The surface covered by this binder lies along one side of a bacterial acylphosphatase, where an exposed β-strand runs beside a helix. The strand offers backbone groups for hydrogen bonding, along with a mix of acidic and hydrophobic side chains. The binder is a nanobody of 121 residues. All structures and outcomes described here are computed predictions, not laboratory measurements.

Target sequence: MKKELSAIVSGRVQGVGFRYFICRKARTLNVFGWVKNRPDGKVEALIAGEEVDLERMSFELRQGPSGSRVDECELVWKPYTQSFTSFKVMH

Starting nanobody: QVQLQESGGGLEQPGGSLRLSCATSGVLSSFNYIGWYRQAPGKQRELVATFILQPGRLYADFVEGRFTISRDNAKNTVYLQMNGLRPEDTAVYYCHAIKKHPGTSGSDEYWGQGTQVTVSS

Backbone model:
């Protein structure tokens, strides 16, 4: 069943390749949406796809890349309401 | 055997607030999942919010930012702060936990007895 997963990630998560790490994982899992840095130092993502693949994305979001530290990862299930055609790193 | 004990349910008006507590006999960090489910009459039991091992918190879409899950590791207690209560939040709220066993495919699942939340219309 297709869903959306909203994520806000806190910790040492900007300037450590976090957005590109997530983008690579999203493309491997064929899920779509975006990831961006927030002005408050957090990383935000909205990811759309099959629930099982979004659960795998949630694991990746909680881990982060080598050199990061994830202190909190807030996740919210959302209904599938948007058709994304790519996964974008937003600036 | 892990035991889960809920408290803090009751009767509230729409827009009101309640704070649920779940005291555990186990160490909070040992659970892969620990959090809250609810069940309204005639409906299936559904996720409200849960902690996930590896610093995750997960909320259901109907929460809409109104509820916050939190924990006190020293007291082995998980909380659900419920604000902006609506009549459709009326349900029995259950504390729920899963502990997976490393090196096996098995897991243990625990449920509390539940606490009733009623929001009048």
């Amino acid at each position: 069943m297709k869903k959306e997963l909203s994520a806000i990630v806190s910790g040492r998560v900007q300037g450590v390749g976090f957005r590109y790490f997530i983008c690579r994982k999203a493309r491997t899992l064929n899920v779509f949406g975006w990831v961006k840095n927030r002005p408050d130092g957090k990383v935000e993502a909205l990811i759309a796809g099959e629930e099982v693949d979004l659960e795998r994305m949630s694991f990746e979001l909680r881990q982060g890349p080598s050199g990061s530290r994830v202190d909190e990862c807030e996740l919210v299930w959302k209904p599938y309401t948007q058709s994304f055609t790519s996964f974008k790193v937003m600036h | 055997q892990v035991q889960l004990q809920e408290s803090g349910g009751g009767l509230e008006q729409p827009g009101g607030s309640l704070r649920l507590s779940c005291a555990t006999s186990g160490v909070l960090s040992s659970f892969n999942y620990i959090g809250w489910y609810r069940q309204a009459p005639g409906k299936q039991r559904e996720l409200v919010a849960t902690f996930i091992l590896q610093p995750g918190r997960l909320y259901a879409d109907f929460v809409e930012g109104r509820f916050t899950i939190s924990r006190d590791n020293a007291k082995n207690t998980v909380y659900l702060q419920m604000n902006g209560l609506r009549p459709e939040d009326t349900a029995v709220y259950y504390c729920h936990a899963i502990k997976k066993h490393p090196g096996t495919s098995g897991s243990d699942e625990y449920w509390g007895q539940g606490t009733q939340v009623t929001v009048s219309s």

Residues are numbered sequentially along each chain, not by an antibody scheme. In the starting model, the nanobody lays its CDR2 and the adjoining framework along the target strand. Binder Pro55, Arg57, Tyr59 and Asp61 form a ladder of backbone hydrogen bonds with target Cys73, Leu75 and Trp77. Binder Arg57 also makes salt bridges to target Glu72 and Glu74, while binder Ile52 and Leu53 meet Arg62 on the target helix.

Each trial mutates the best design so far, called the reference, and is compared with it.

## Trial 1: L58A and Y59P

How do L58A and Y59P change binding to the target? They erode predicted binding severely, and the starting design remains the reference.

Binder Leu58 normally rests on target Leu75 and Trp77, and binder Tyr59 pairs with the backbone of the same two residues. The variant has no reliable placement. Alanine removes hydrophobic surface and proline lacks the amide hydrogen used in strand pairing, so either mutation could be responsible.

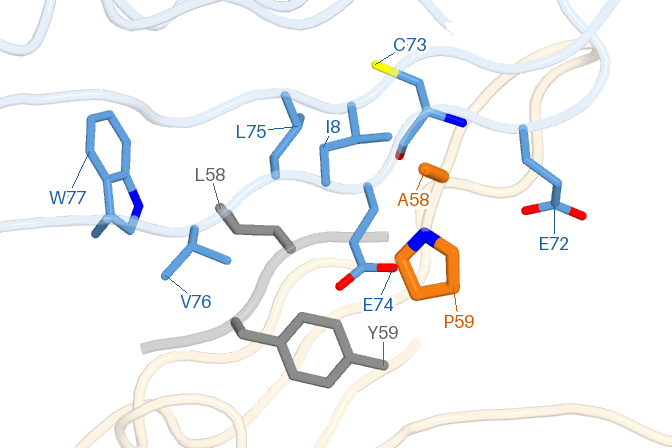
L58A and Y59P are laid onto the reference pose near target Glu74, Leu75, Val76 and Trp77, with old side chains gray, new ones orange and target residues blue. Throughout, dashed lines are the polar contacts of just the one model drawn; a bond that most other predictions lack is treated as absent in the text.

## Trial 2: G56K and Y59F

If the binder carried G56K and Y59F, would its binding get stronger? No, it is predicted to weaken greatly, and both mutations are dropped.

Binder Gly56 only grazes target Arg62 and Cys73, while binder Tyr59 lies against target Glu74 and Val76. No convincing complex emerges for the variant. A long lysine may crowd the space glycine occupied, although the loss of the tyrosine hydroxyl cannot be ruled out as the cause.

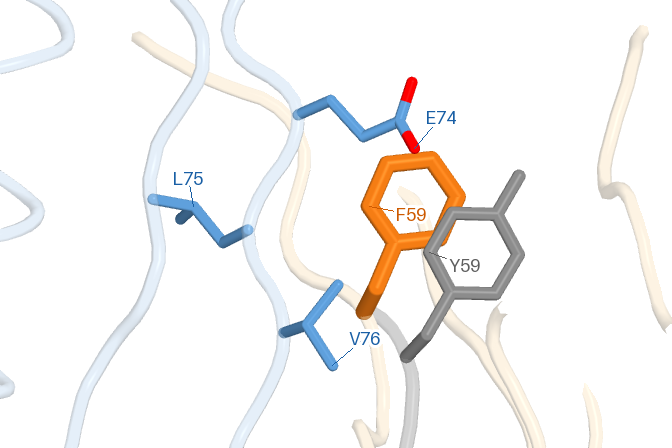
Y59F is superimposed on the reference pose beside target Glu74, Leu75 and Val76.

## Trial 3: P55M and G56Q

Does the variant with P55M and G56Q gain or lose affinity? Neither; predicted affinity is about the same, so the reference stays.

Binder Pro55 sits against target Val70 and Asp71 and bonds to the Cys73 backbone, whereas methionine finds no lasting partner. The nanobody docks differently, with its new Gln56 hydrogen-bonding to target Lys25 and Glu60. The tie therefore says little about how these side chains would suit the original site.

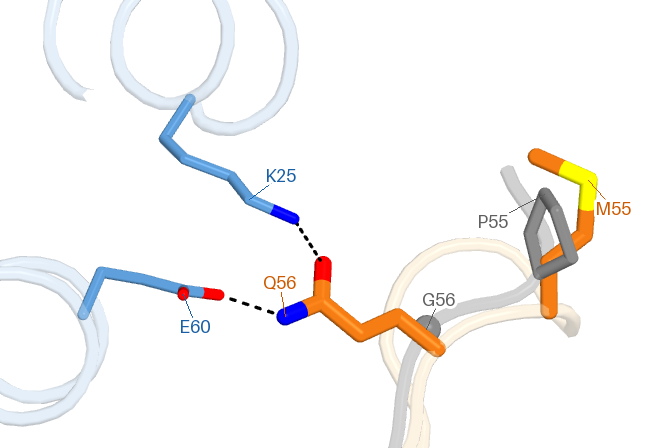
P55M and G56Q appear with target Lys25 and Glu60, with the old binder laid onto the new pose.

## Trial 4: I52V and Q54N

What do I52V and Q54N do to binding? They sharply reduce it in the model, and neither is kept.

Binder Ile52 leans on target Arg62, and binder Gln54 brushes target Phe59, Arg62 and Gln63. Each mutation removes just one carbon, yet the variant cannot be placed with confidence. Reach toward the helix may matter, or the loop may change shape; the two mutations are not tested separately.

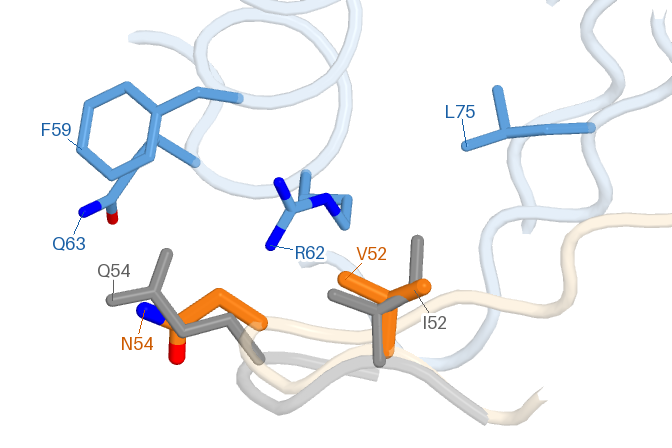
I52V and Q54N are overlaid on the reference pose near target Phe59, Arg62, Gln63 and Leu75.

## Trial 5: P55R and L58R

Would P55R and L58R strengthen binding? No, computed binding is far weaker, and the reference is unchanged.

Binder Pro55 contacts target Val70 and Asp71, and binder Leu58 covers target Leu75 and Trp77. With two arginines, no dependable binding mode remains. Although acidic target residues lie nearby, long charged side chains are probably a poor fit for these partly hydrophobic patches.

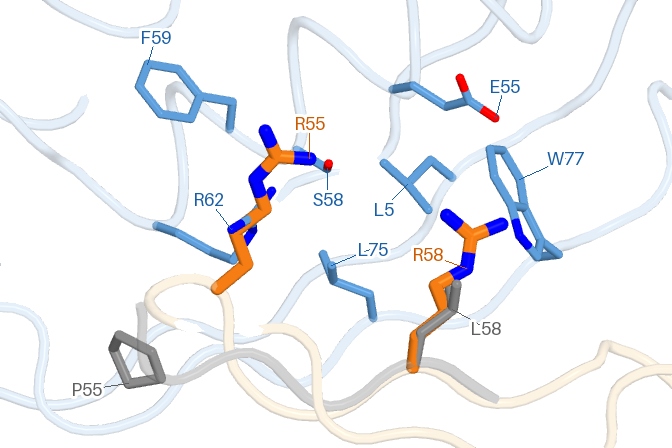
P55R and L58R are set on the reference pose among target Glu55, Phe59, Arg62, Leu75 and Trp77.

## Trial 6: L58F

Does the L58F variant gain or lose affinity? Its modelled affinity hardly moves, and leucine is retained.

Where binder Leu58 lies on target Leu75 and Trp77, Phe58 instead meets target Glu55 in a different docking arrangement. This suggests that the larger, flat ring does not simply slot into the place leucine occupies.

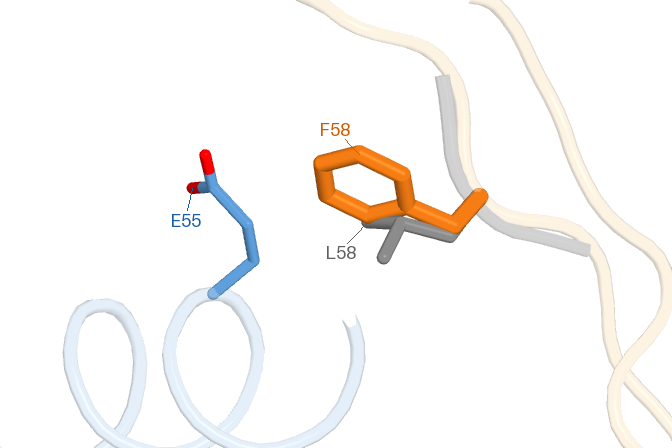
L58F is shown by target Glu55, with the old binder superimposed on the new pose.

## Trial 7: L53F

How does L53F affect binding? It boosts predicted binding, and this variant becomes the reference.

Binder Leu53 makes a backbone hydrogen bond to target Arg62, while Phe53 only skims that residue. Nearby, binder Pro55 gains contact with target Glu72. The ring may settle the loop more favorably against the strand, but its own contacts do not explain the gain.

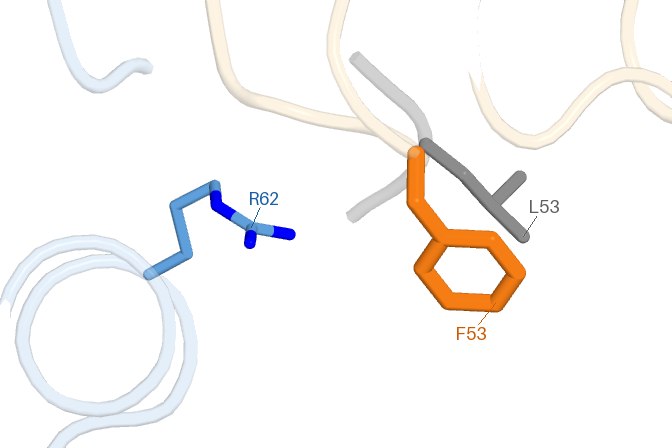
L53F is shown next to target Arg62.

## Trial 8: P55L and L58A

With P55L and L58A, would the binder hold more tightly? No, binding is expected to stay about the same, and the pair is not adopted.

The nanobody shifts to another pose. Its residue 55 leaves target Arg62 and the stretch from Val70 to Cys73 for target Lys25, Thr28 and Leu29. Its residue 58 trades target Leu75 and Trp77 for target Phe59. The new, largely hydrophobic contacts may offset those lost.

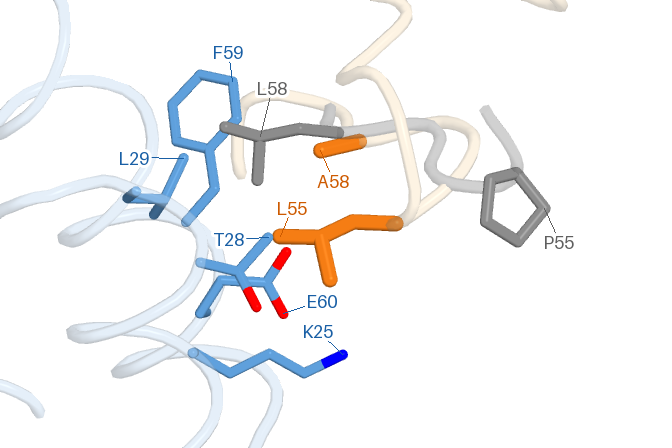
P55L and L58A appear near target Lys25, Thr28, Leu29 and Phe59, with the old binder laid onto the new pose.

## Trial 9: G56W and Y59I

Is affinity gained or lost with G56W and Y59I? A great deal is lost in the prediction, so both are discarded.

Binder Gly56 lies just within reach of target Arg62 and Cys73, and binder Tyr59 both pairs with the strand and covers target Glu74 and Val76. The variant yields no trustworthy pose. Tryptophan may be too bulky for the glycine site, or isoleucine may replace the aromatic ring poorly.

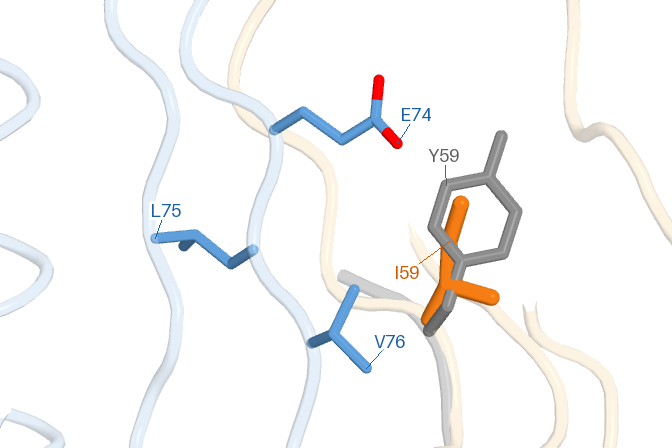
Y59I is placed on the reference pose beside target Glu74, Leu75 and Val76.

## Trial 10: Y33R and P55I

What effect do Y33R and P55I have on binding? They improve it in the model, and both enter the reference.

In CDR1, binder Tyr33 has no steady partner, whereas Arg33 just reaches the oppositely charged target Glu55. Binder Ile55 keeps the backbone bond to target Cys73 but now rests on target Ser58 and Phe59 in the helix. Binder Leu58 adds contact with target Val76, binder Asp61 forms a salt bridge with target Lys78, and binder Ile52 loses its contact with target Arg62. Charge attraction and new packing may both contribute.

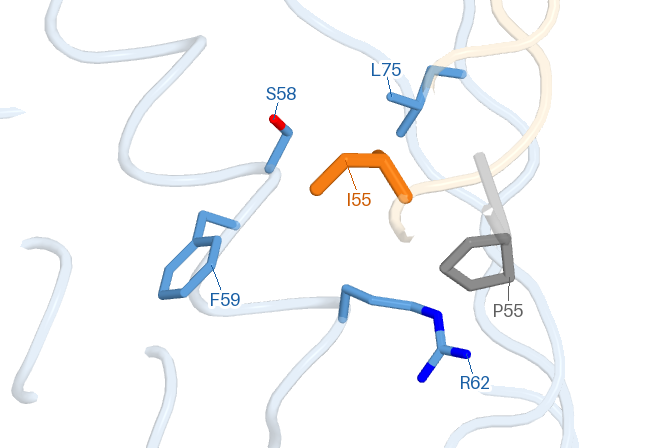
P55I is shown with target Ser58, Phe59, Arg62 and Leu75, with the old binder overlaid on the new pose.

## Trial 11: L58I and Y59R

If the binder carried L58I and Y59R, would binding strengthen? No, it is predicted to fall steeply, and the reference holds.

Binder Leu58 spans target Leu75, Val76 and Trp77, while binder Tyr59 touches target Glu74 and pairs with the strand backbone. Arginine might seem a good partner for that glutamate, but the variant has no well-defined pose. Changing both neighbors may disturb the packing that supports strand pairing.

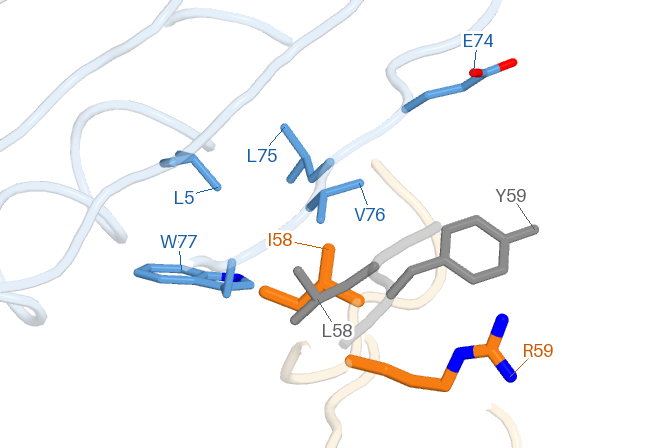
L58I and Y59R are shown with target Leu5, Glu74, Leu75, Val76 and Trp77.

## Trial 12: I55P and Y59R

Does the variant with I55P and Y59R gain or lose affinity? It loses heavily by prediction and is set aside.

The mutations remove binder Ile55 from target Ser58 and Phe59, and the ring of binder Tyr59 from target Glu74. No credible docking takes the place of the old one. Y59R is shared with the previous trial, which casts suspicion on it, but the returning proline could also be costly.

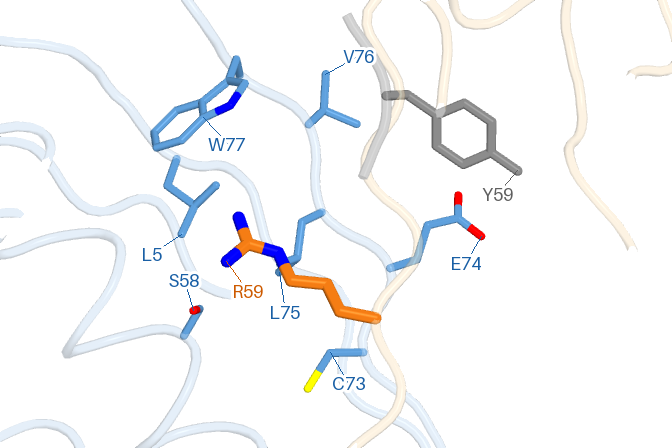
Y59R is laid onto the reference pose near the target strand from Cys73 to Trp77.

## Trial 13: F31L and I55V

How do F31L and I55V alter binding? They raise computed binding strength, and both are carried forward.

Binder residue 31 has no consistent target contact as either phenylalanine or leucine. Binder Val55 still rests on target Ser58 and Phe59, though without the backbone bond to target Cys73. These contacts do not account for the improvement, which may be an indirect effect on loop shape.

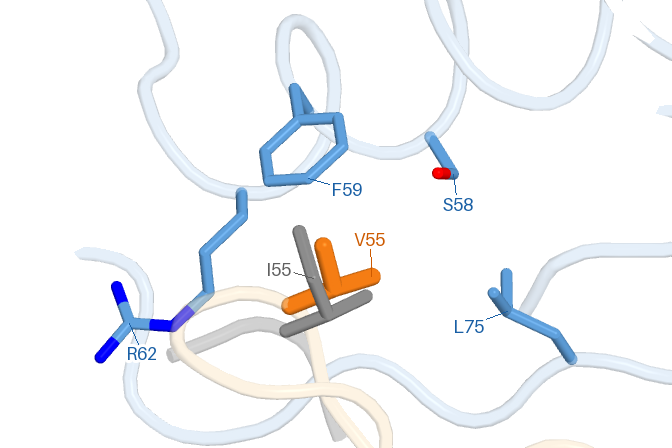
I55V is shown among target Ser58, Phe59, Arg62 and Leu75.

## Trial 14: F53W and G56A

Would F53W and G56A make binding stronger? Yes, much stronger in the prediction, and the variant takes over as the reference.

Binder Phe53 only brushes target Phe59. Trp53 lies across target Ser58, Phe59 and Arg62, with a hydrogen bond to Ser58 and a backbone hydrogen bond to Arg62. Its indole offers both a broad face and a hydrogen-bond donor, which plausibly suits this partly polar helix. Binder Ala56 turns glycine's faint contact with target Cys73 into real packing, so the credit may be shared.

Around them, binder Val55 moves from target Ser58 and Phe59 to Arg62, and binder Arg57 replaces Tyr59 against target Glu74.

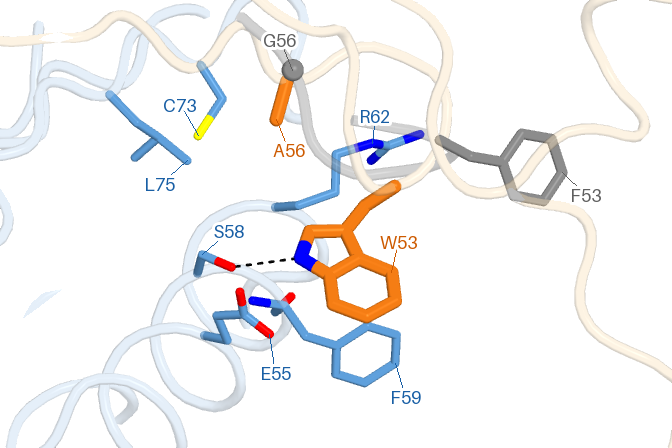
F53W and G56A are shown with target Ser58, Phe59, Arg62 and Cys73.

## Trial 15: V55P

Does V55P bring a gain or a loss of affinity? It brings a large predicted loss, so valine stays.

Both side chains contact target Arg62, and elsewhere binder Tyr59 merely replaces Arg57 in packing against target Glu74. That hardly explains so large a drop. Proline occupies this position in earlier references, so its rigid backbone may conflict specifically with the loop as it now stands, with Trp53 and Ala56.

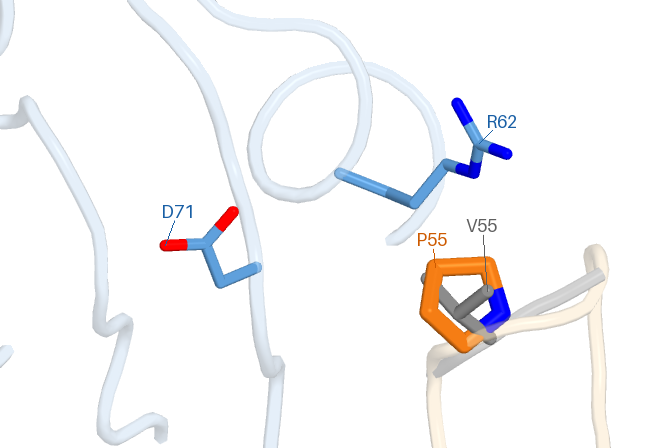
V55P is shown beside target Arg62 and Asp71.

## Trial 16: V55I

What does V55I do to binding? It enhances modelled binding, and isoleucine joins the reference.

Binder Val55 reaches only target Arg62, whereas Ile55 also reaches target Val70 and Asp71. Binder Asp61 gains contact with target Pro79 as well. The extra carbon seems to help bridge helix and strand. The reverse mutation is part of the gain in trial 13, but there it comes with F31L and faces different target residues.

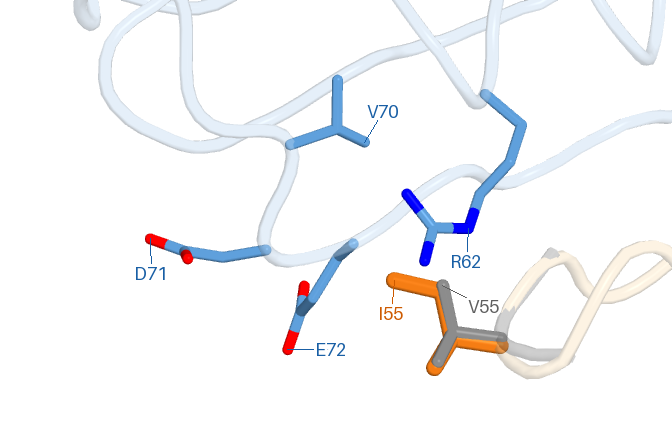
V55I is shown with target Arg62, Val70, Asp71 and Glu72.

## Trial 17: I55A and R57A

If the binder carried I55A and R57A, would it bind more strongly? No, it is expected to bind far more weakly, and neither mutation is kept.

Alanine cuts back binder Ile55, which touches target Arg62, Val70 and Asp71, and removes the salt bridge from binder Arg57 to target Glu74. The variant finds no secure placement. Alanine can still form backbone hydrogen bonds, so strand pairing probably needs support from one or both of these side chains.

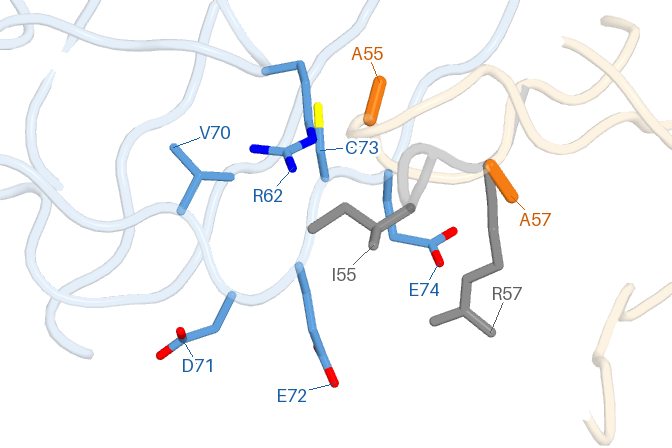
I55A and R57A are superimposed on the reference pose near target Arg62 and the strand from Val70 to Glu74.

## Trial 18: I55L

Does the I55L variant gain or lose affinity? Neither; computed affinity is essentially level, and isoleucine remains.

Binder Leu55 keeps the contact with target Arg62 but exchanges target Val70 and Asp71 for Glu72, while binder Asp61 slips off target Pro79. An aliphatic side chain of this size apparently serves with either branching pattern.

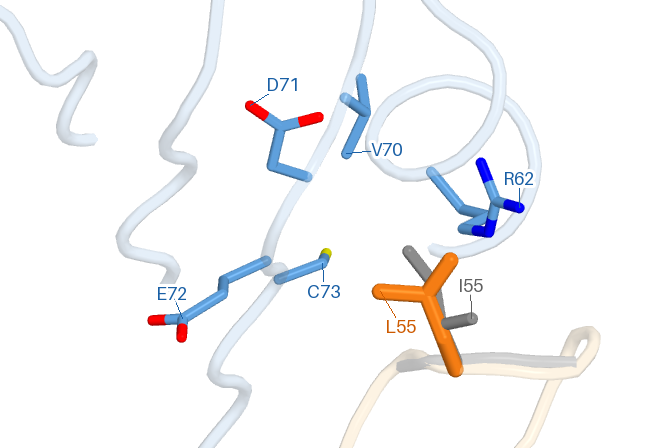
I55L is shown with target Arg62, Val70, Asp71, Glu72 and Cys73.

## What does this target want from a binder?

The best design overall comes from trial 16. It differs from the start by F31L, Y33R, L53W, P55I and G56A, and is predicted to bind far better, through a confidently modelled interface.

Final nanobody: QVQLQESGGGLEQPGGSLRLSCATSGVLSSLNRIGWYRQAPGKQRELVATFIWQIARLYADFVEGRFTISRDNAKNTVYLQMNGLRPEDTAVYYCHAIKKHPGTSGSDEYWGQGTQVTVSS

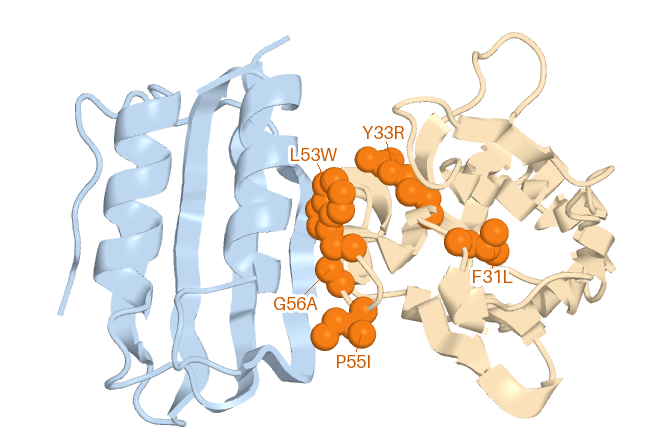
The whole final complex shows the target in pale blue and the binder in pale orange, with side chains that differ from the start as orange spheres.

The predictions favor a CDR2 that pairs with the target's exposed strand while also covering the neighboring helix. Along the strand, binder Arg57 and Tyr59 supply backbone bonds to target Cys73, Leu75 and Trp77. The favored side chains are a positive one at binder position 57 for target Glu74, a leucine at 58 for target Leu75 and Trp77, and a small alanine at 56 against target Cys73. Binder Asp61 extends the interface to target Pro79.

Toward the helix, the models favor tryptophan at binder position 53, where it can both pack and hydrogen-bond, and isoleucine or leucine at 55 against target Arg62. Binder Arg33 adds a salt bridge to target Glu55 in the final model, though its contribution is never isolated.

The predictions argue against proline at binder position 55 in the remodelled loop, against shortening 52 and 54 together, against alanines at both 55 and 57, and against arginines at both 55 and 58. Every variant that replaces binder Tyr59 is predicted to bind far worse, always alongside a second mutation, so keeping that tyrosine is the cautious choice.